Mutating a nanobody against a Moorena lectin

The nanobody in this study was modelled over a patch of beta strands and adjoining loops on a lectin from Moorena. The patch is rich in threonine and serine, with aspartates supplying negative charge and a tyrosine, a proline and a leucine offering surfaces for nonpolar packing. All structures and binding changes described here were computed, and none was measured in the lab.

Target sequence: MATFKSVSGDDHEHIYGGVDQNGKMWGEGFTVTKGDPGCYTITFNPDKQFREKPGVVASVYVDENNTYSVPNLSVSVSNVSVSSFDCYTTNEDGDLKRAPFTFIAFGEKKK

Starting nanobody: QVQLVESGGGLVQAGGSLRLSCAASGFDFDFFPMAWYRQAPGKQRELVAAITNLGYRYYADFVKGRFTISRGNAKNTVYLQMNSLSVEDTAVYYCATWIKDSSGYLYQYWGQGTQVTVSS

Numbering is sequential along each chain and follows no antibody scheme. In the starting model, the nanobody's CDR2 loop covered lectin Y88 and L96, CDR3 lay across lectin T33, T43 and D86, and CDR1 reached lectin N79. Each variant was made from the parent, meaning the best design so far, and compared with it.

The variant F31L+S103G was classified as strongly affinity-enhancing in the prediction. Nanobody position 31, in CDR1, hydrogen bonded to lectin N79 through its backbone both before and after, while position 103, in CDR3, only grazed lectin T43 and S83 as either serine or glycine. These contacts did not explain the gain. Both mutations were carried forward in the new parent.

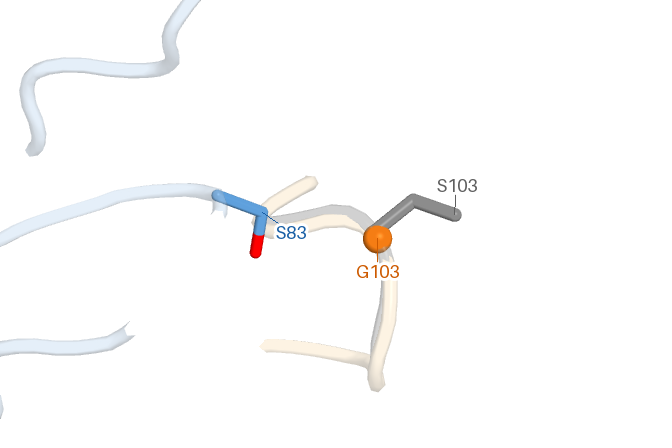
Close-up of S103G near lectin S83, with the old side chain in gray, the new one in orange and the target in blue. Throughout, dashed lines are the polar contacts of just the one model drawn; the description keeps to bonds found in a majority of the models.

When it came to N53T+R57I, predicted binding got much worse. Nanobody N53 had hydrogen bonded to lectin Y88 and packed against it, while R57 had paired its backbone with that of lectin L96. The variant could not be placed reliably, so its contacts were unknown. Threonine's shorter reach may have cost the bond to the tyrosine.

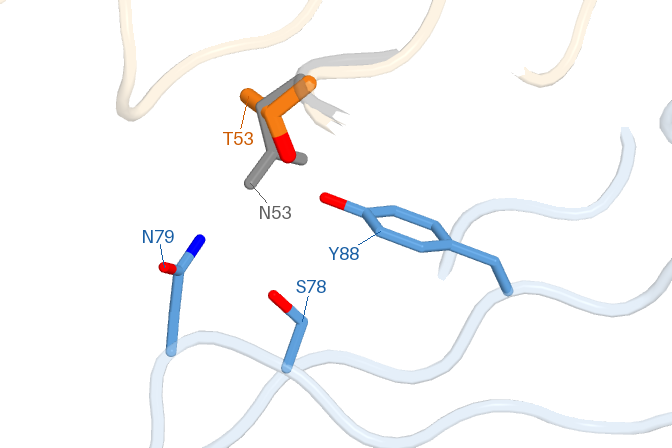
N53T laid onto the parent's pose, with lectin S78, N79 and Y88.

Y56W+G104T+L106E was a probable large impairment in the model, and no dependable pose emerged. In the parent, Y56 hydrogen bonded to lectin S76 and lay against lectin Y88, T90, G94 and L96. The backbone of nanobody G104 bonded to lectin T43, and L106 rested on lectin T33. Added bulk or the new charge could have disturbed any of these sites.

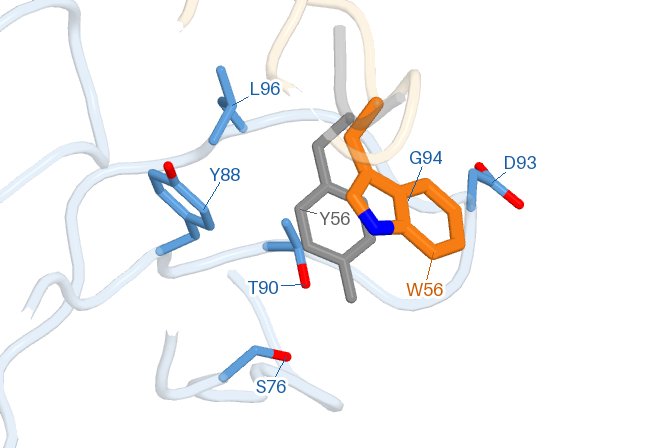
Y56W overlaid on the parent's pose, among lectin S76, Y88, T90 and L96.

The prediction classed L54Y+L106F as strongly affinity-reducing. The two nanobody leucines had packed against lectin Y88 and T33, respectively, and the variant had no clear placement. Aromatic rings preserve much of leucine's nonpolar character but are larger and flatter, so shape may have been the difficulty.

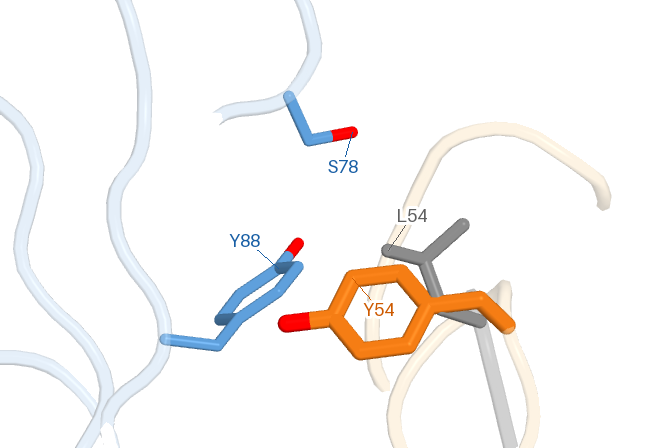
L54Y superimposed on the parent's pose, beside lectin S78 and Y88.

With A50N+Y56I+G104N, modelled binding fell sharply and the pose became uncertain. Nanobody A50 had sat against lectin D36, where asparagine would need more room. Isoleucine could not supply the hydrogen bond from Y56 to lectin S76, and G104N put a side chain where the backbone had met lectin T43. Any of these could have contributed.

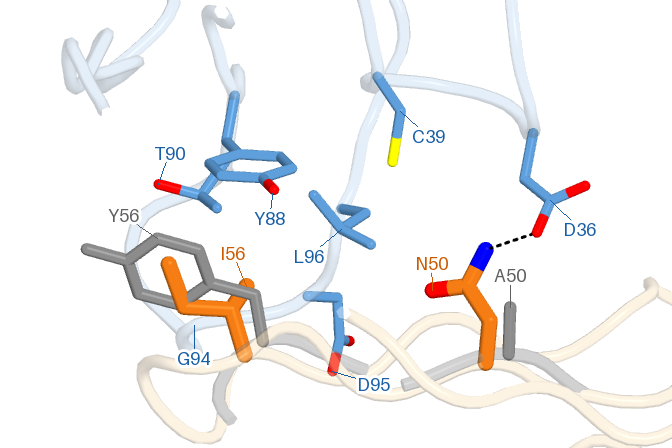
Y56I and A50N, with lectin residues including D36, Y88, T90 and L96.

For A50H+S102N+L106Y, the computed outcome was a large impairment, with no trustworthy pose. Nanobody S102 had only brushed lectin S83, whereas A50 and L106 had packed against lectin D36 and T33. Crowding by the rings introduced at those packing sites was a plausible cause, though neither was tested alone.

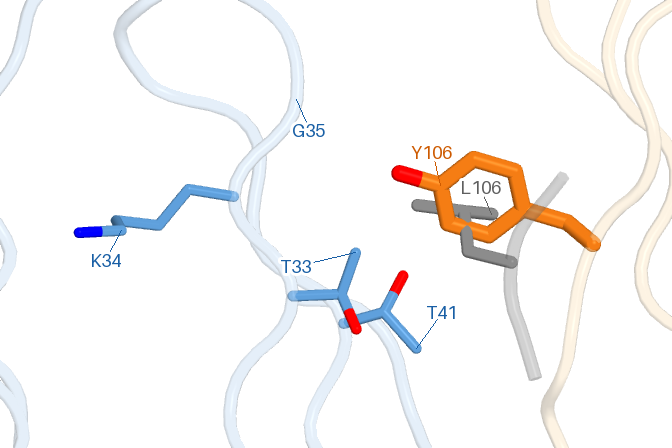
L106Y near lectin T33, K34, G35 and T41.

W98R+K100R fell into the strongly affinity-reducing class of predictions. In the parent, W98 lay on lectin G35 and hydrogen bonded to lectin D36. Nanobody K100 formed a salt bridge with lectin D86, packed against lectin T41, and hydrogen bonded to the lectin's S84 and N79 backbone. The variant's position was unresolved. Although arginine can pair with aspartate, charge alone apparently could not replace the fit of the original side chains.

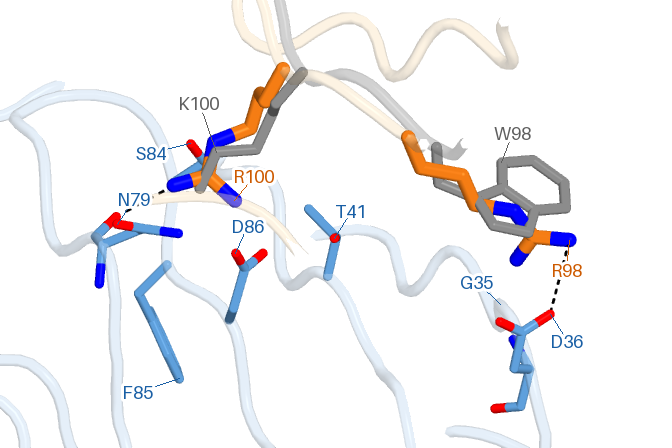
K100R and W98R, with lectin G35, D36, T41, N79, S84 and D86.

As for L54W+Y58F, binding was predicted to get much weaker, and the model offered no reliable arrangement. Tryptophan added considerable bulk where nanobody L54 had met lectin Y88. Y58F kept the ring that had packed against lectin P37 and L96 and removed only its hydroxyl, but even this mild mutation could have shared in the loss.

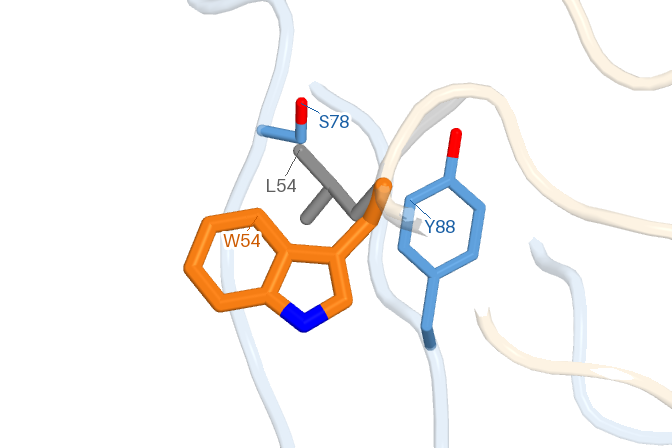
L54W laid onto the parent's pose, next to lectin S78 and Y88.

A35G+Y56W came out as a probable large impairment of modelled binding. Nanobody position 35 lost its faint contact with lectin D36. W56 still packed against lectin S76, Y88, T90 and L96, but the hydrogen bond to S76 and the contact with lectin G94 were gone. Nearby, nanobody N53 lost its hydrogen bond to lectin Y88, and L54 lost its packing there. The larger ring may have displaced its CDR2 neighbours, although A35G could also have played a part.

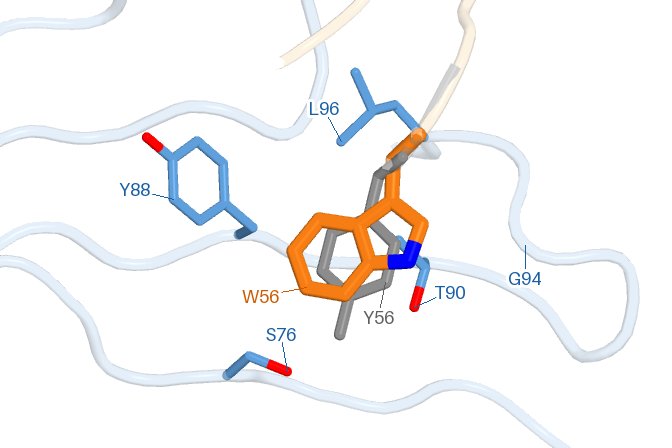
Y56W among lectin S76, Y88, T90, G94 and L96.

The computed classification of R57W+G104N was strongly affinity-reducing, and the variant could not be positioned with confidence. Both original residues had hydrogen bonded through their backbones, R57 to lectin L96 and G104 to lectin T43. Such bonds can in principle survive a mutation, but a new side chain may alter the loop shape that presents them.

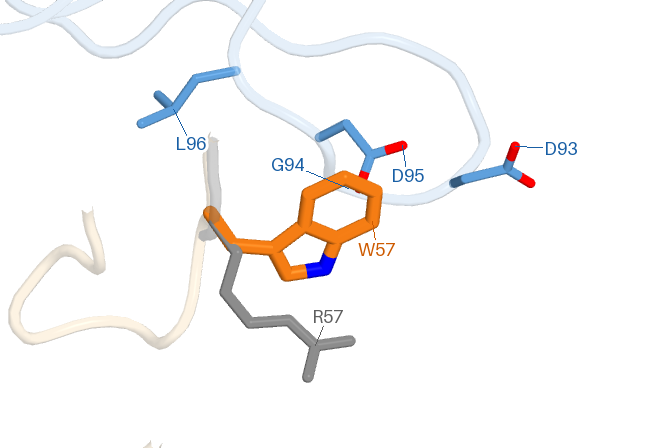
R57W overlaid on the parent's pose, beside lectin D93, G94, D95 and L96.

In the case of K100N+G104H, expected binding dropped steeply, leaving no clear pose. Asparagine is short and neutral, so it could not reproduce the salt bridge from nanobody K100 to lectin D86. Histidine may also have crowded the approach of CDR3 to lectin T43.

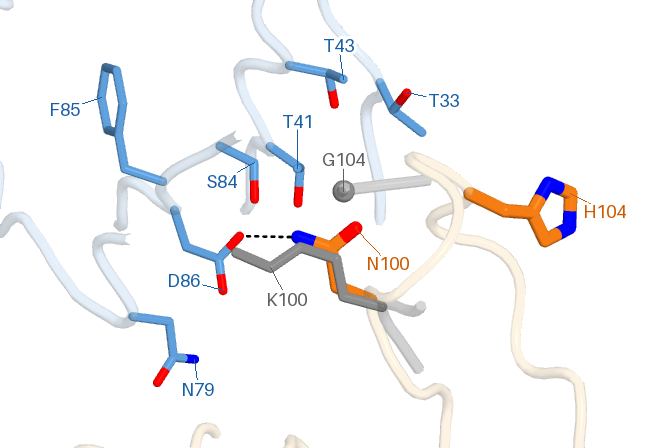
K100N and G104H, with lectin residues including T41, T43, S84 and D86.

A50D+Y105Q was predicted to be a severe impairment, and its new contacts could not be assigned. A50D put a carboxylate where the nanobody had touched lectin D36, inviting repulsion. Since asparagine and histidine there had also appeared in poor variants, size may have mattered as well. Y105Q meanwhile removed the ring that had rested on lectin T43.

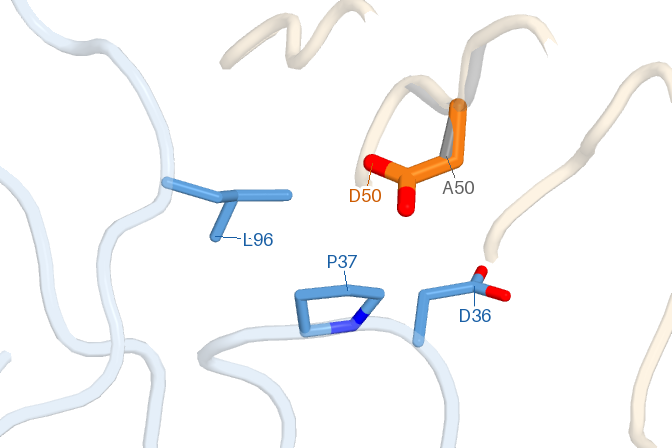
A50D superimposed on the parent's pose, near lectin D36, P37 and L96.

L54W+R57Y+G104Q was classed as strongly affinity-reducing by the model, without a settled pose. The mutations altered the packing site on lectin Y88 and the residues whose backbones had bonded to lectin L96 and T43. L54W had now fared badly with different partners, which suggested, without proving, that tryptophan fitted poorly there.

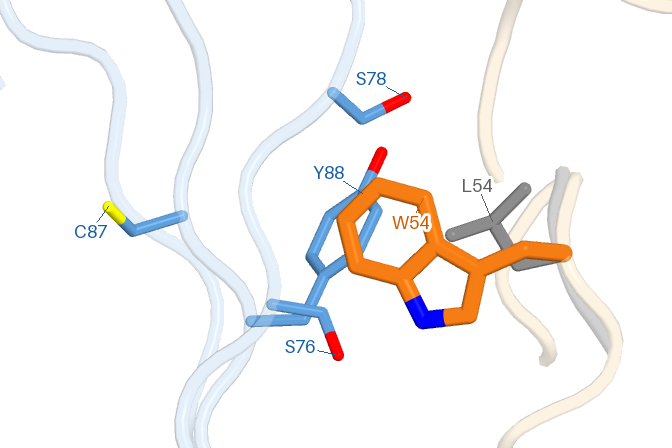
L54W laid onto the parent's pose, with lectin S76, S78, C87 and Y88.

When it came to D30S+L54Q+Y58F, computed binding got far worse and the placement was unreliable. Nanobody D30 had made no consistent contact with the target. Glutamine put a polar amide where L54 had offered a nonpolar surface to lectin Y88, possibly weakening that packing. The effect of Y58F, beside lectin P37 and L96, again could not be separated.

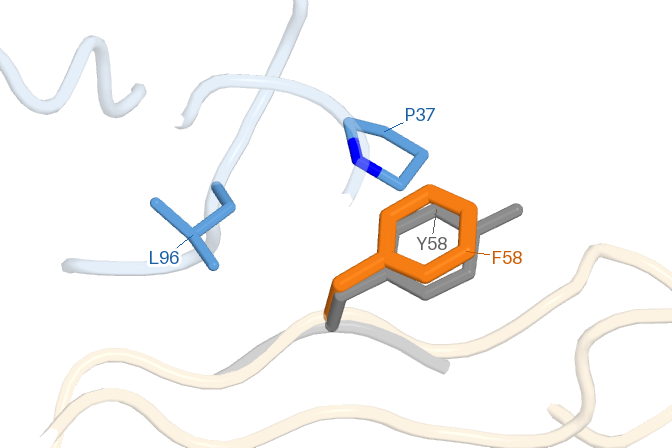
Y58F beside lectin P37 and L96.

For N53D+Y58I+K100Y, the prediction pointed to a large impairment and gave no credible pose. N53D replaced an amide beside lectin Y88 with a negative charge, Y58I removed the ring lying on lectin P37 and L96, and K100Y gave up the salt bridge to lectin D86. The shift toward negative charge probably suited this aspartate-bearing surface poorly.

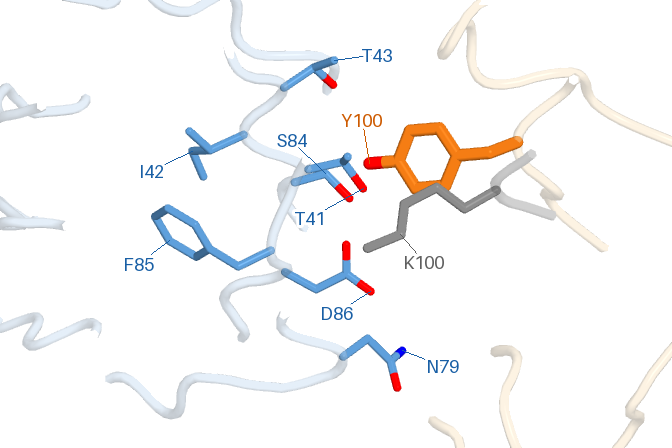
K100Y overlaid on the parent's pose, near lectin T41, N79, S84 and D86.

The predicted class for T52F+R57K+W98N was strongly affinity-reducing, with the pose left uncertain. Nanobody T52 had fitted against lectin Y88 and L96, where phenylalanine may have been too large. R57K preserved the charge next to lectin L96, while W98N removed the broad ring covering lectin G35.

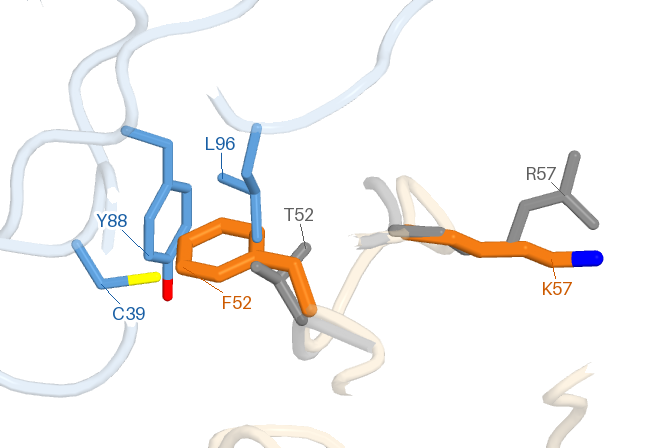
T52F and R57K superimposed on the parent's pose, with lectin C39, Y88 and L96.

With L54Y+R57M, binding was expected to get much worse, and no reliable contacts could be read. Tyrosine again changed the shape presented to lectin Y88, and methionine removed the charge from the residue whose backbone had paired with lectin L96. That backbone contact alone did not explain why arginine might be preferred.

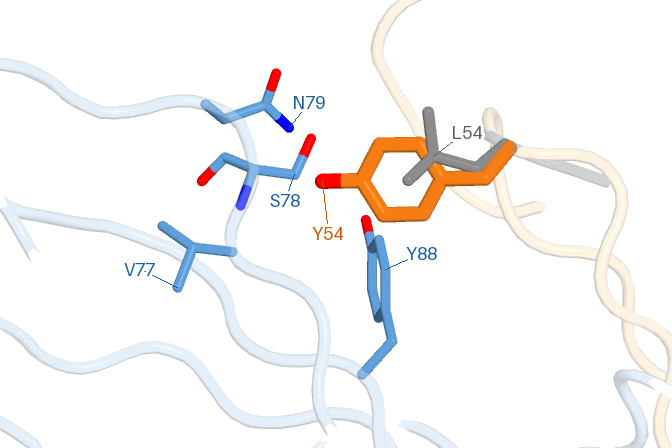
L54Y laid onto the parent's pose, beside lectin V77, S78, N79 and Y88.

N53V+G104Y registered as a probable large impairment in the model, which could not place it firmly. Valine had no polar group to maintain the hydrogen bond from nanobody N53 to lectin Y88. Tyrosine, like every other replacement of G104, may have cost the compactness or flexibility that let the backbone reach lectin T43.

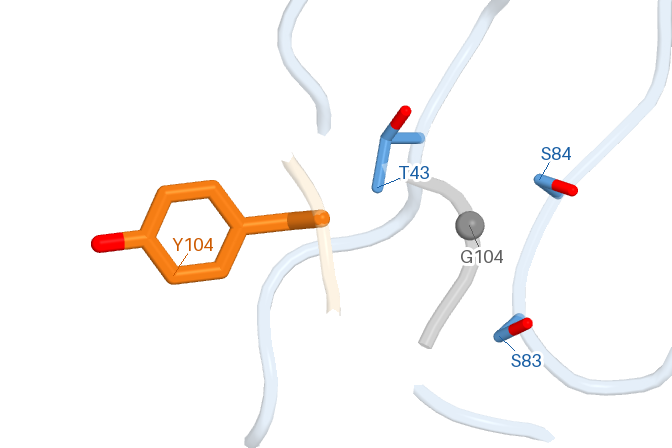
G104Y overlaid on the parent's pose, near lectin T43, S83 and S84.

I99V+S102E+L106P was classified as strongly affinity-enhancing in the prediction. Nanobody position 99 still made no consistent target contact, and E102, like the serine before it, only skimmed lectin S83. P106 kept the packing against lectin T33 and extended it to lectin T41. Nanobody W98 also gained contact with lectin T33, while K100 lost its hydrogen bond to the backbone of lectin N79. Proline's compact ring restricts the backbone and may have settled CDR3 against the threonines, but no variant isolated its contribution. All three mutations were kept.

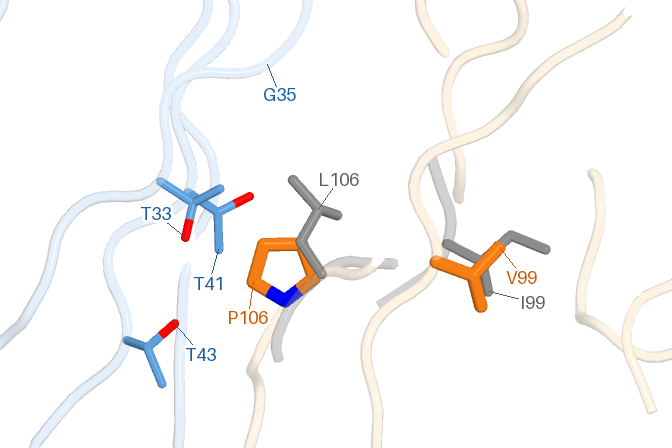
L106P and I99V, with lectin T33, G35, T41 and T43.

The best design overall was therefore F31L+I99V+S102E+S103G+L106P. It was predicted to bind far better than the starting nanobody, and its interface was modelled with confidence.

Final nanobody: QVQLVESGGGLVQAGGSLRLSCAASGFDFDLFPMAWYRQAPGKQRELVAAITNLGYRYYADFVKGRFTISRGNAKNTVYLQMNSLSVEDTAVYYCATWVKDEGGYPYQYWGQGTQVTVSS

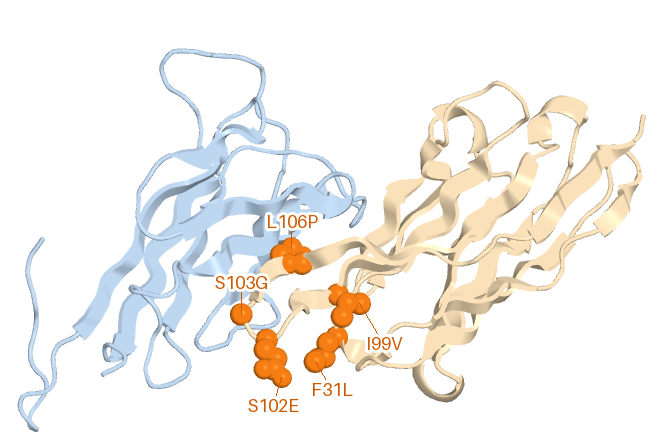
The whole final complex, with the lectin in pale blue, the nanobody in pale orange and the side chains that differ from the start as orange spheres.

Against this lectin, the predictions favored a CDR2 closely fitted around the target's Y88 and L96. On the nanobody, that meant a small T52, an N53 amide hydrogen bonding to lectin S78 and Y88, a medium-sized nonpolar L54, and a Y56 that combined broad packing with a hydrogen bond to lectin S76. The backbone of R57 paired with lectin L96. Alongside, a small A50 and a hydrogen-bonding framework Y37 met lectin D36, while the nanobody's L47 and aromatic Y58 covered lectin P37. In CDR1, L31 held lectin N79 through its backbone.

In CDR3, the predictions favored tryptophan at 98 over lectin T33 and G35, lysine at 100 for lectin S84 and D86, glycine at 104 and tyrosine at 105 against lectin T43, and a compact proline at 106 on lectin T33 and T41. They disfavored variants that enlarged nanobody positions 50, 52 or 104, reshaped the side chains around lectin Y88, or replaced the nanobody's R57, Y58, W98 or K100. Because every variant combined mutations, these preferences are inferences. Both predicted gains left CDR2 intact and mostly changed side chains that had little direct contact with the target.